Interviewer: The target is a DUF86 domain-containing protein from Pseudomonadota.

Target sequence: MPGNINLLTQDQDLQDILVINLTRAVQLCVDIGSHIISAANKPSPQTMGEVFTILHELGAISLDTREQLKKAIGFKNIAVHNYEAINWEIVYAICHNSLQDFLRFAQEISRYIFL

Starting minibinder sequence: MEEKYLKKKAHQLYTFLATMDIDMARDKGKSQEEVDKILNAFAESFENVFDEEELKEFLEDVDEALKNPSFLDQYN

In silico complex, binder last:
Amino acid sequence: MPGNINLLTQDQDLQDILVINLTRAVQLCVDIGSHIISAANKPSPQTMGEVFTILHELGAISLDTREQLKKAIGFKNIAVHNYEAINWEIVYAICHNSLQDFLRFAQEISRYIFL
Amino acid sequence: MEEKYLKKKAHQLYTFLATMDIDMARDKGKSQEEVDKILNAFAESFENVFDEEELKEFLEDVDEALKNPSFLDQYN
């Protein structure tokens, strides 16, 4: 009975999509932050995490946002480099919880830039 | 000032986040009503910063991203 192959394919496709979107969300936050840092005439950050450290020093993001986005970078790296060994229920939960942190970043940056 | 560039990047970030949240909700078997609530929450947050034309573009981008996963490749 070949009816279960579609469920396995759907699960793998979702796992790939989550990792890709998490990676893209992190990179986009870093891109935004790097432009703000450059506009503030600060030296270019050498790591993704340093971007959020400098943004907090500038007053662009809260301390909690800095810490949570640094954790999201670490998780993204683990998921990318350990894809075969990772527990996908844990990946799913972290992606879901990280949505609030990314949204808070977007809101804080928007207030800093536009208001 | 680089306001226009940063506004475009914030738009892209909202699109990624809404798409990801909806994809996860659908995987858990959430109803269309629950999915609509997710999208509406993102739209409300988006409206605090962006105008009506930008909101329309955001909603169209999320719809396209859900139908065609490669759509988001254009953001980098």
């Amino acid at each position: 009975m070949p009816g279960n192959i579609n469920l396995l394919t759907q699960d793998q496709d979702l796992q790939d999509i989550l990792v890709i979107n998490l990676t893209r969300a992190v990179q986009l936050c870093v891109d935004i932050g790097s432009h703000i840092i450059s506009a503030a005439n600060k030296p270019s950050p050498q790591t993704m995490g340093e971007v959020f450290t400098i943004l907090h020093e500038l007053g662009a993001i809260s301390l909690d946002t800095r810490e949570q986005l640094k954790k999201a970078i670490g998780f993204k790296n683990i998921a990318v480099h350990n894809y075969e060994a990772i527990n996908w229920e844990i990946v799913y939960a972290i992606c879901h919880n990280s949505l609030q942190d990314f949204l808070r970043f977007a809101q804080e940056i928007s207030r800093y830039i536009f208001l | 000032m680089e306001e226009k560039y940063l506004k475009k990047k914030a738009h892209q970030l909202y699109t990624f986040l809404a798409t990801m949240d909806i994809d996860m909700a659908r995987d858990k078997g959430k109803s269309q009503e629950e999915v609509d609530k997710i999208l509406n929450a993102f739209a409300e947050s988006f409206e605090n910063v962006f105008d009506e034309e930008e909101l329309k573009e955001f909603l169209e981008d999320v719809d396209e991203a859900l139908k065609n996963p490669s759509f988001l490749d254009q953001y980098n």

All structures and binding outcomes here are computed predictions, and none comes from an experiment. What does the binder edit D73E do in the first round?

Designer: It is predicted to leave binding about the same, so the starting design remains the baseline, our best so far. Asp73, in the binder's fourth helix, forms a salt bridge with target Arg24. The longer glutamate keeps the negative charge but only grazes that arginine, which suggests the bridge contributes little.

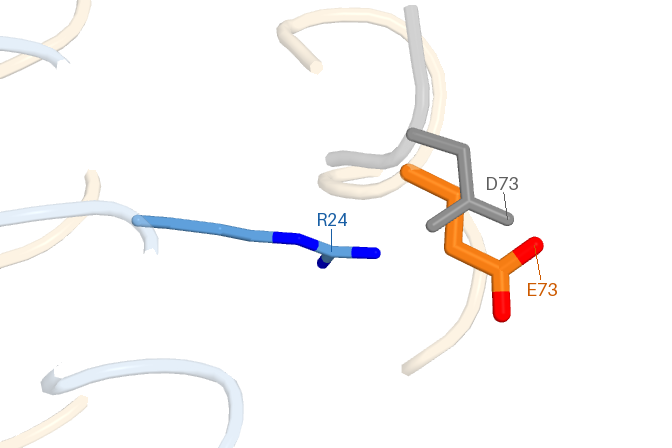
D73E beside target Arg24, with the old side chain in gray, the new one in orange and the target in blue. Only one of the repeated predictions is pictured each time, with dashes for its possible hydrogen bonds; the text goes by what most predictions agree on, which may be fewer bonds.

Interviewer: What about F42Y, in the second helix?

Designer: This edit is predicted to strengthen binding, and it joins the baseline. Both rings rest against target Leu103, while the binder's Leu17 loses its contact with target Leu99. Tyrosine adds a hydroxyl that might suit a partly exposed site, but no new hydrogen bond to the target appears, so the contacts leave the gain unexplained.

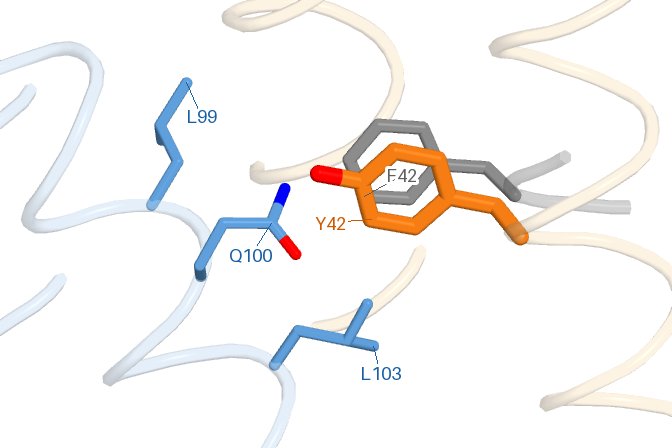
F42Y with target Leu99, Gln100 and Leu103.

Interviewer: How does K9F fare in the first helix?

Designer: Predicted binding weakens sharply, and Lys9 stays. Either side chain lies against target Ile32, but with phenylalanine the binder's Leu13 loses touch with target Cys29 and Phe105. Replacing a flexible, charged chain with this nonpolar ring may disturb how the neighboring turn of helix sits.

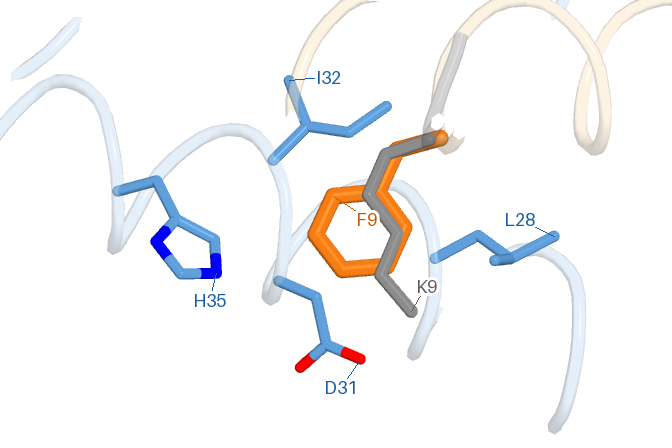
K9F among target Leu28, Asp31, Ile32 and His35.

Interviewer: And A10L, one position along?

Designer: It is predicted to strengthen binding and is carried forward. The small alanine hardly reaches target Ile32 and Ser110, whereas leucine nestles against target Ile32, Ala106 and Ile109. Filling that hydrophobic space probably outweighs the contacts lost elsewhere, between binder Leu13 and target Phe105 and between binder Phe16 and target Leu28.

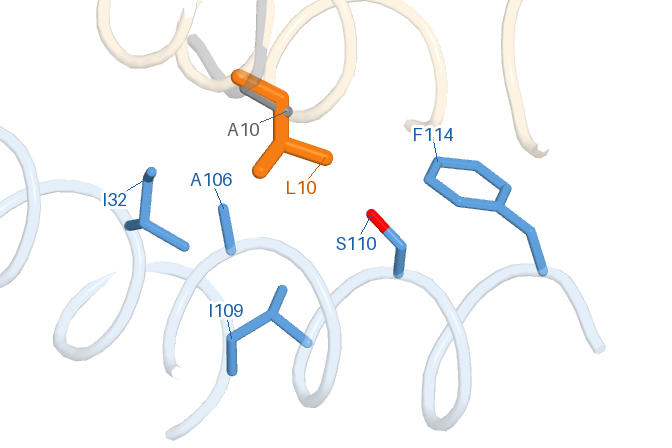
A10L with target Ile32, Ala106, Ile109, Ser110 and Phe114.

Interviewer: What happens with D73V?

Designer: Predicted binding holds steady, and the baseline keeps Asp73. Valine has no charge, so the salt bridge to target Arg24 gives way to a glancing contact. That is further reason to think this charge pair is dispensable.

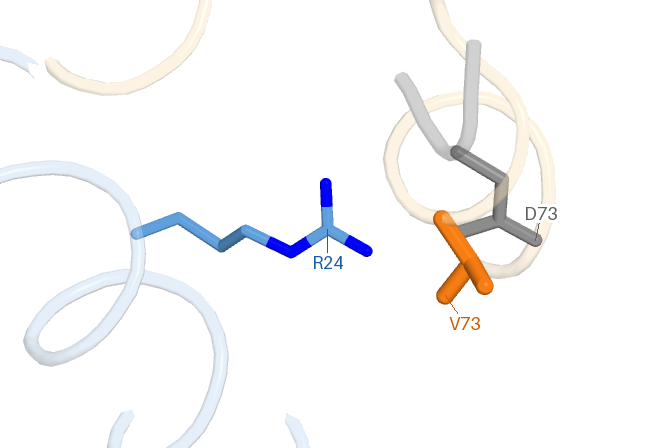
D73V next to target Arg24.

Interviewer: What does L10H do?

Designer: The edit is predicted to weaken binding, so Leu10 remains. Histidine still meets target Ile32, Ala106 and Ile109, reaches Phe114 as well, and hydrogen-bonds to the target's Ser110 and the backbone of its Ala106. A likely explanation is that burying a polar ring among hydrophobic side chains costs more, in lost interactions with water, than those bonds repay.

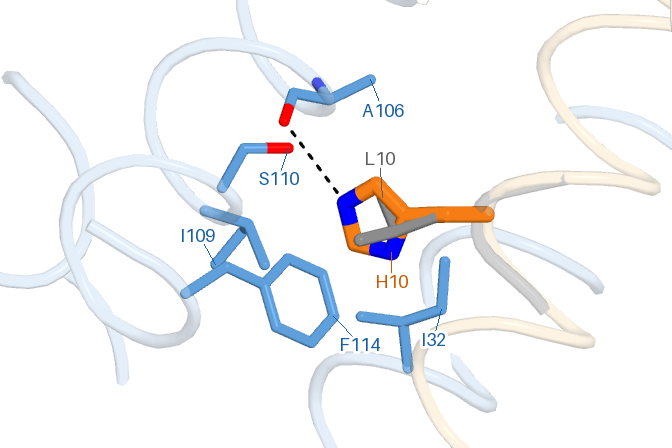
L10H surrounded by target Ile32, Ala106, Ile109, Ser110 and Phe114.

Interviewer: How about D73Y?

Designer: No real change in binding is predicted, and the edit is set aside. Tyrosine gives up the salt bridge with target Arg24 and leans on target Ile20, while binder Asp27 picks up a contact with target Leu14. Acidic, branched and aromatic side chains all seem acceptable here.

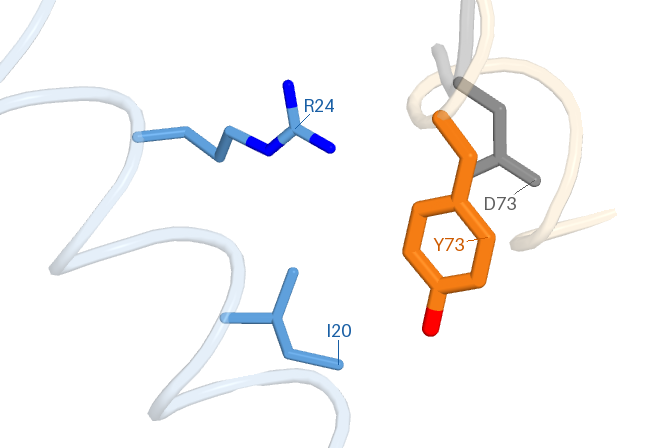
D73Y near target Ile20 and Arg24.

Interviewer: What comes of Y42H?

Designer: Binding is predicted to weaken, so the baseline retains Tyr42. Histidine touches target Leu103 just as tyrosine does, and the contacts alone don't separate them. Its smaller, more polar ring may cover the leucine less well.

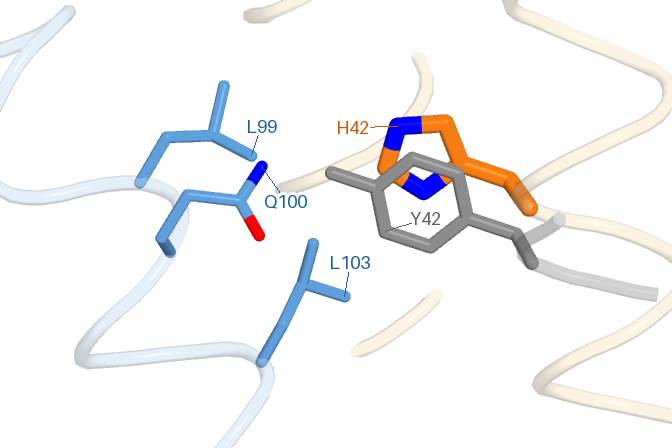
Y42H with target Leu99, Gln100 and Leu103.

Interviewer: And the round with K9Y?

Designer: It comes out about level in predicted binding, and Lys9 is kept. Tyrosine preserves the contact with target Ile32 and adds target Leu28 and His35. Nearby packing shifts: binder Leu13 gains target Ala25, binder Met20 gains target Leu18, and binder Phe16 trades target Asn21 and Ala25 for Leu28. So neither ring size nor loss of charge alone explains the phenylalanine result. A polar tip, which lysine and tyrosine share, may matter, although the baseline has also acquired Leu10 since that round.

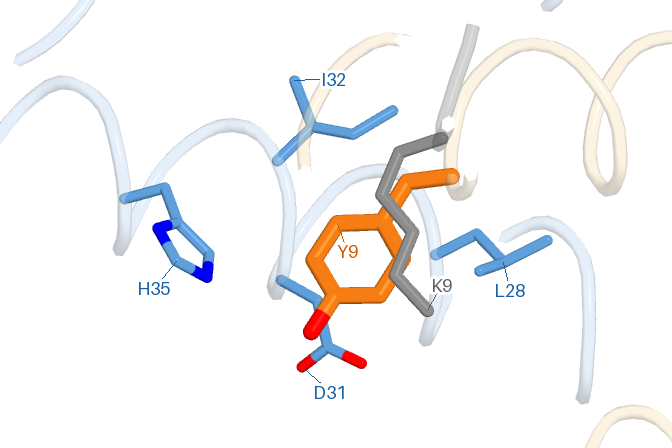
K9Y among target Leu28, Asp31, Ile32 and His35.

Interviewer: What is the effect of Y14F, in the first helix?

Designer: Removing the hydroxyl is predicted to weaken binding, and Tyr14 stays. Both rings sit against target Leu103 and Ala106. Elsewhere, binder Phe16 loses target Asn21 and Ala25, while binder Glu2 gains a hydrogen bond to target His35, and binder Lys9 and Leu13 reach target Leu28 and Ala25, respectively. These mixed changes offer no clear cause.

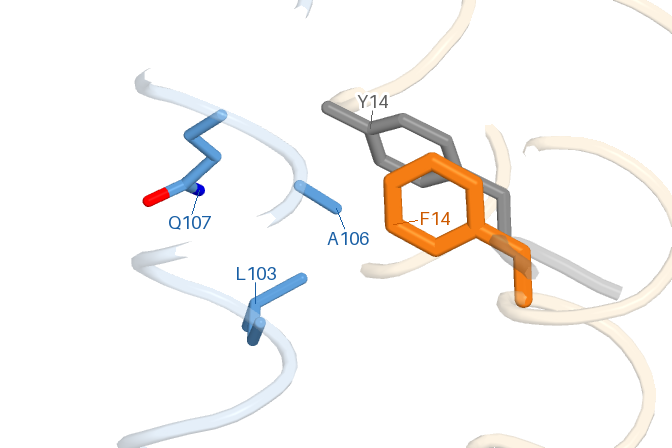
Y14F beside target Leu103, Ala106 and Gln107.

Interviewer: K28E reverses a charge farther along that helix. What follows?

Designer: Binding is expected to stay much the same, so the baseline keeps Lys28. Both side chains lie along target Tyr92, and glutamate also hydrogen-bonds to it. That bond may merely replace one with water, and the site shows no evident preference for either charge.

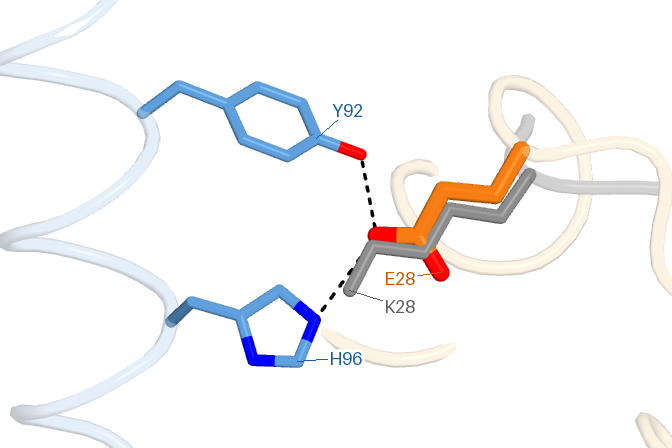
K28E with target Tyr92 and His96.

Interviewer: What about E2N, in the loop at the start of the binder?

Designer: This one is predicted to strengthen binding, and Asn2 enters the baseline. Where glutamate rests against target His35, the new residue makes a hydrogen bond to it involving the backbone. Asparagine often favors the local shapes found just before a helix, so it may help by positioning the main chain.

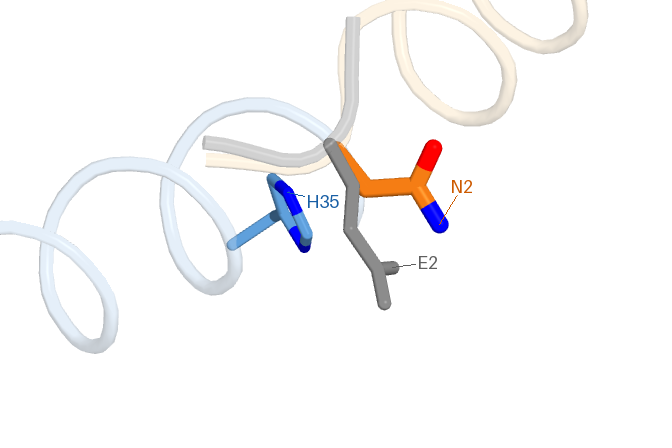
E2N next to target His35.

Interviewer: And E3Y, where the first helix begins?

Designer: It makes little difference to predicted binding and isn't adopted. Glutamate already contacts target Phe114, and tyrosine extends that to target Ile113. Extra coverage at this end of the interface may be too exposed to count for much.

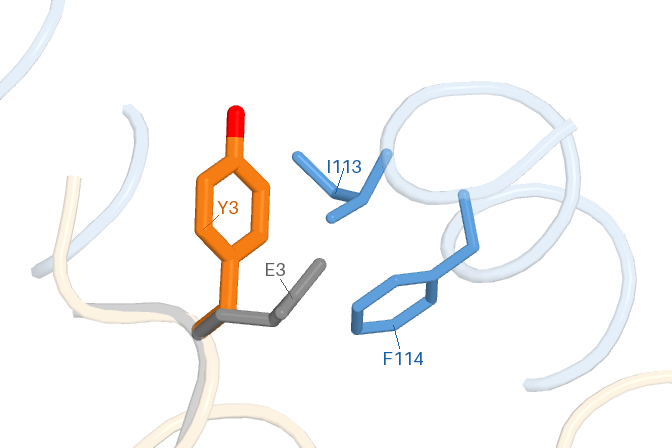
E3Y beside target Ile113 and Phe114.

Interviewer: How does A41H do in the second helix?

Designer: The prediction is for essentially unchanged binding, so Ala41 remains. Alanine has no consistent contact with the target, while histidine reaches target Leu103. The binder's Tyr14, Leu17 and Tyr42 already gather around that leucine, perhaps leaving little to gain.

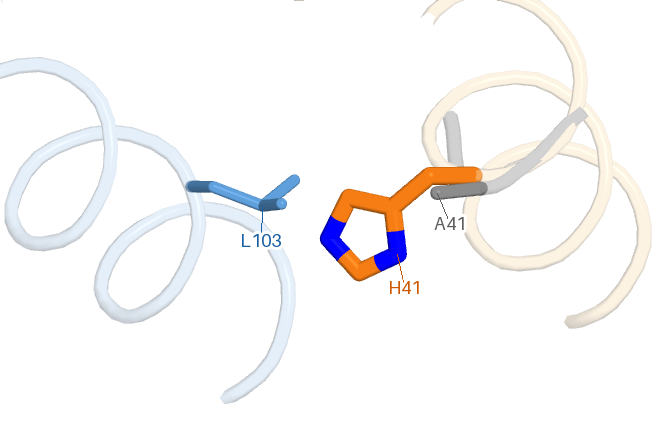
A41H near target Leu103.

Interviewer: What does N48I do, farther along the same helix?

Designer: Modelled binding is about equal, and the baseline keeps Asn48. Asparagine only brushes target Leu115, whereas isoleucine settles against it. The hydrophobic pairing is reasonable, but that leucine sits in a loop at the target's very end and may be too mobile to offer much support.

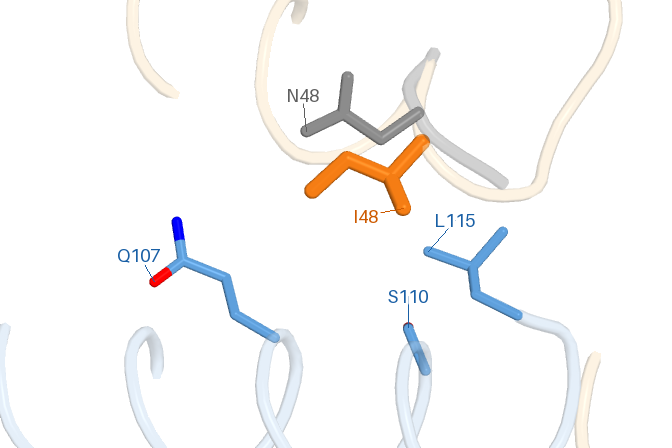
N48I with target Gln107, Ser110 and Leu115.

Interviewer: What happens with F16V, in the middle of the first helix?

Designer: The smaller side chain is predicted to strengthen binding, and it is carried forward. Phenylalanine contacts target Arg24 and Leu28, while valine contacts target Asn21 and Arg24. Other parts of the binder gain too: Lys9 meets target Asp31, Met24 meets target Leu99, and Leu72 forms a backbone hydrogen bond with target Arg24. Such widely spread changes suggest that removing the bulky ring lets the binder seat more closely.

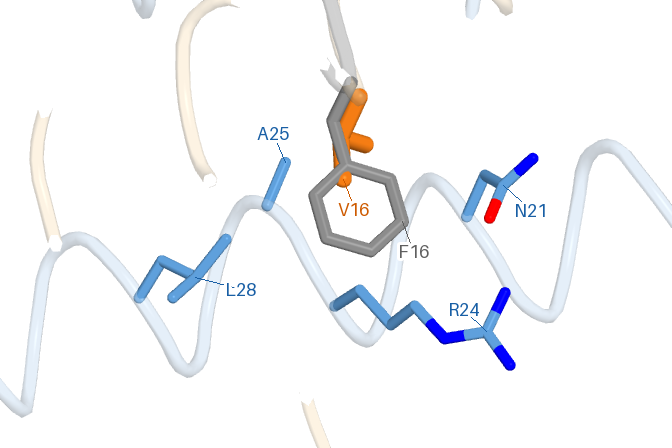
F16V among target Asn21, Arg24, Ala25 and Leu28.

Interviewer: And T19V, about a turn away?

Designer: Predicted binding hardly moves, and Thr19 stays. Threonine makes no lasting contact with the target, and the similarly sized valine only skims target Asn21. The position seems too peripheral for swapping a hydroxyl for a methyl group to matter.

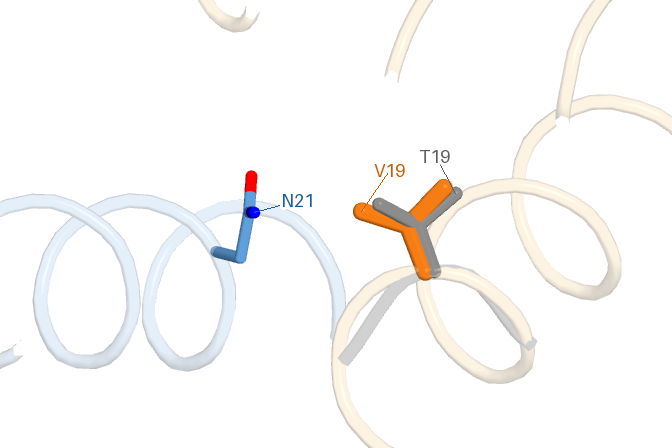
T19V beside target Asn21.

Interviewer: How does Y14L compare with the baseline?

Designer: It is predicted to bind about as well, so Tyr14 is retained. Leucine largely withdraws from target Leu103 and Ala106. Binder Ser45 also loses its hydrogen bond to target Gln107, and binder Val49 parts from target Ser110. In exchange, binder Phe46 reaches target Ala106 and Gln107, and binder Asn48 meets target Leu115. This repacking may compensate in a way that isn't seen with phenylalanine at position 14, though the baselines differ. The tyrosine hydroxyl therefore can't be called essential.

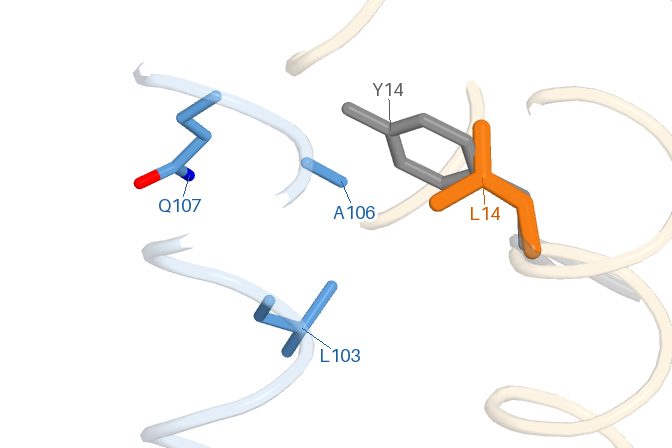
Y14L with target Leu103, Ala106 and Gln107.

Interviewer: Which design ranks best overall?

Designer: The one combining E2N, A10L, F16V and F42Y. Together these edits are predicted to strengthen binding greatly over the start, and the interface is modelled with confidence.

Final sequence: MNEKYLKKKLHQLYTVLATMDIDMARDKGKSQEEVDKILNAYAESFENVFDEEELKEFLEDVDEALKNPSFLDQYN

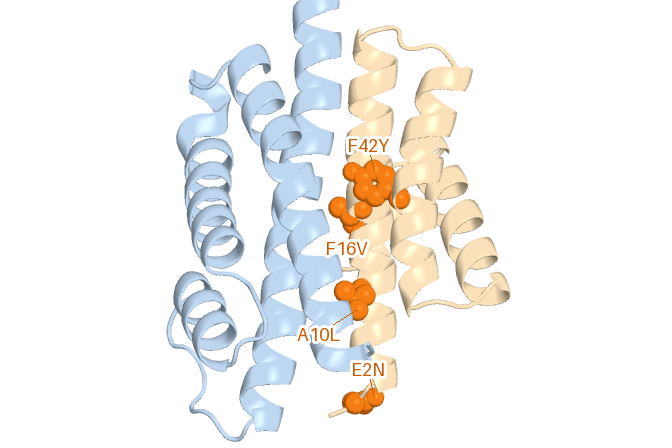
The whole final complex, with the target in pale blue, the binder in pale orange and the side chains that differ from the start as orange spheres.

Interviewer: What does this target want from a binder?

Designer: The predictions favor a long helix presenting a hydrophobic face to the target's helices. At one end, binder Leu6 and Leu10 gather around target Ile32. In the middle, binder Leu13 meets target Ala25, Leu28 and Cys29. Farther along, binder Leu17, Met20 and Met24 surround target Leu99, while Tyr14 and Tyr42 cover target Leu103. Polar links accompany this core, from binder Asn2 to target His35, binder Lys9 to target Asp31, binder Ser45 to target Gln107, and the binder's C-terminal region to target Arg24.

Among the variants compared, the predictions prefer asparagine at binder position 2, a space-filling nonpolar leucine at 10, a compact valine at 16 and tyrosine at 42. Position 9 accepts lysine or tyrosine, and 14 accepts tyrosine or leucine. They disfavor phenylalanine at 9, 14 and 16, and histidine at 10 and 42. The edits at 3, 19, 28, 41, 48 and 73 make little predicted difference, even when they add a contact, so matching size and polarity in the core appears to matter more than extending the rim.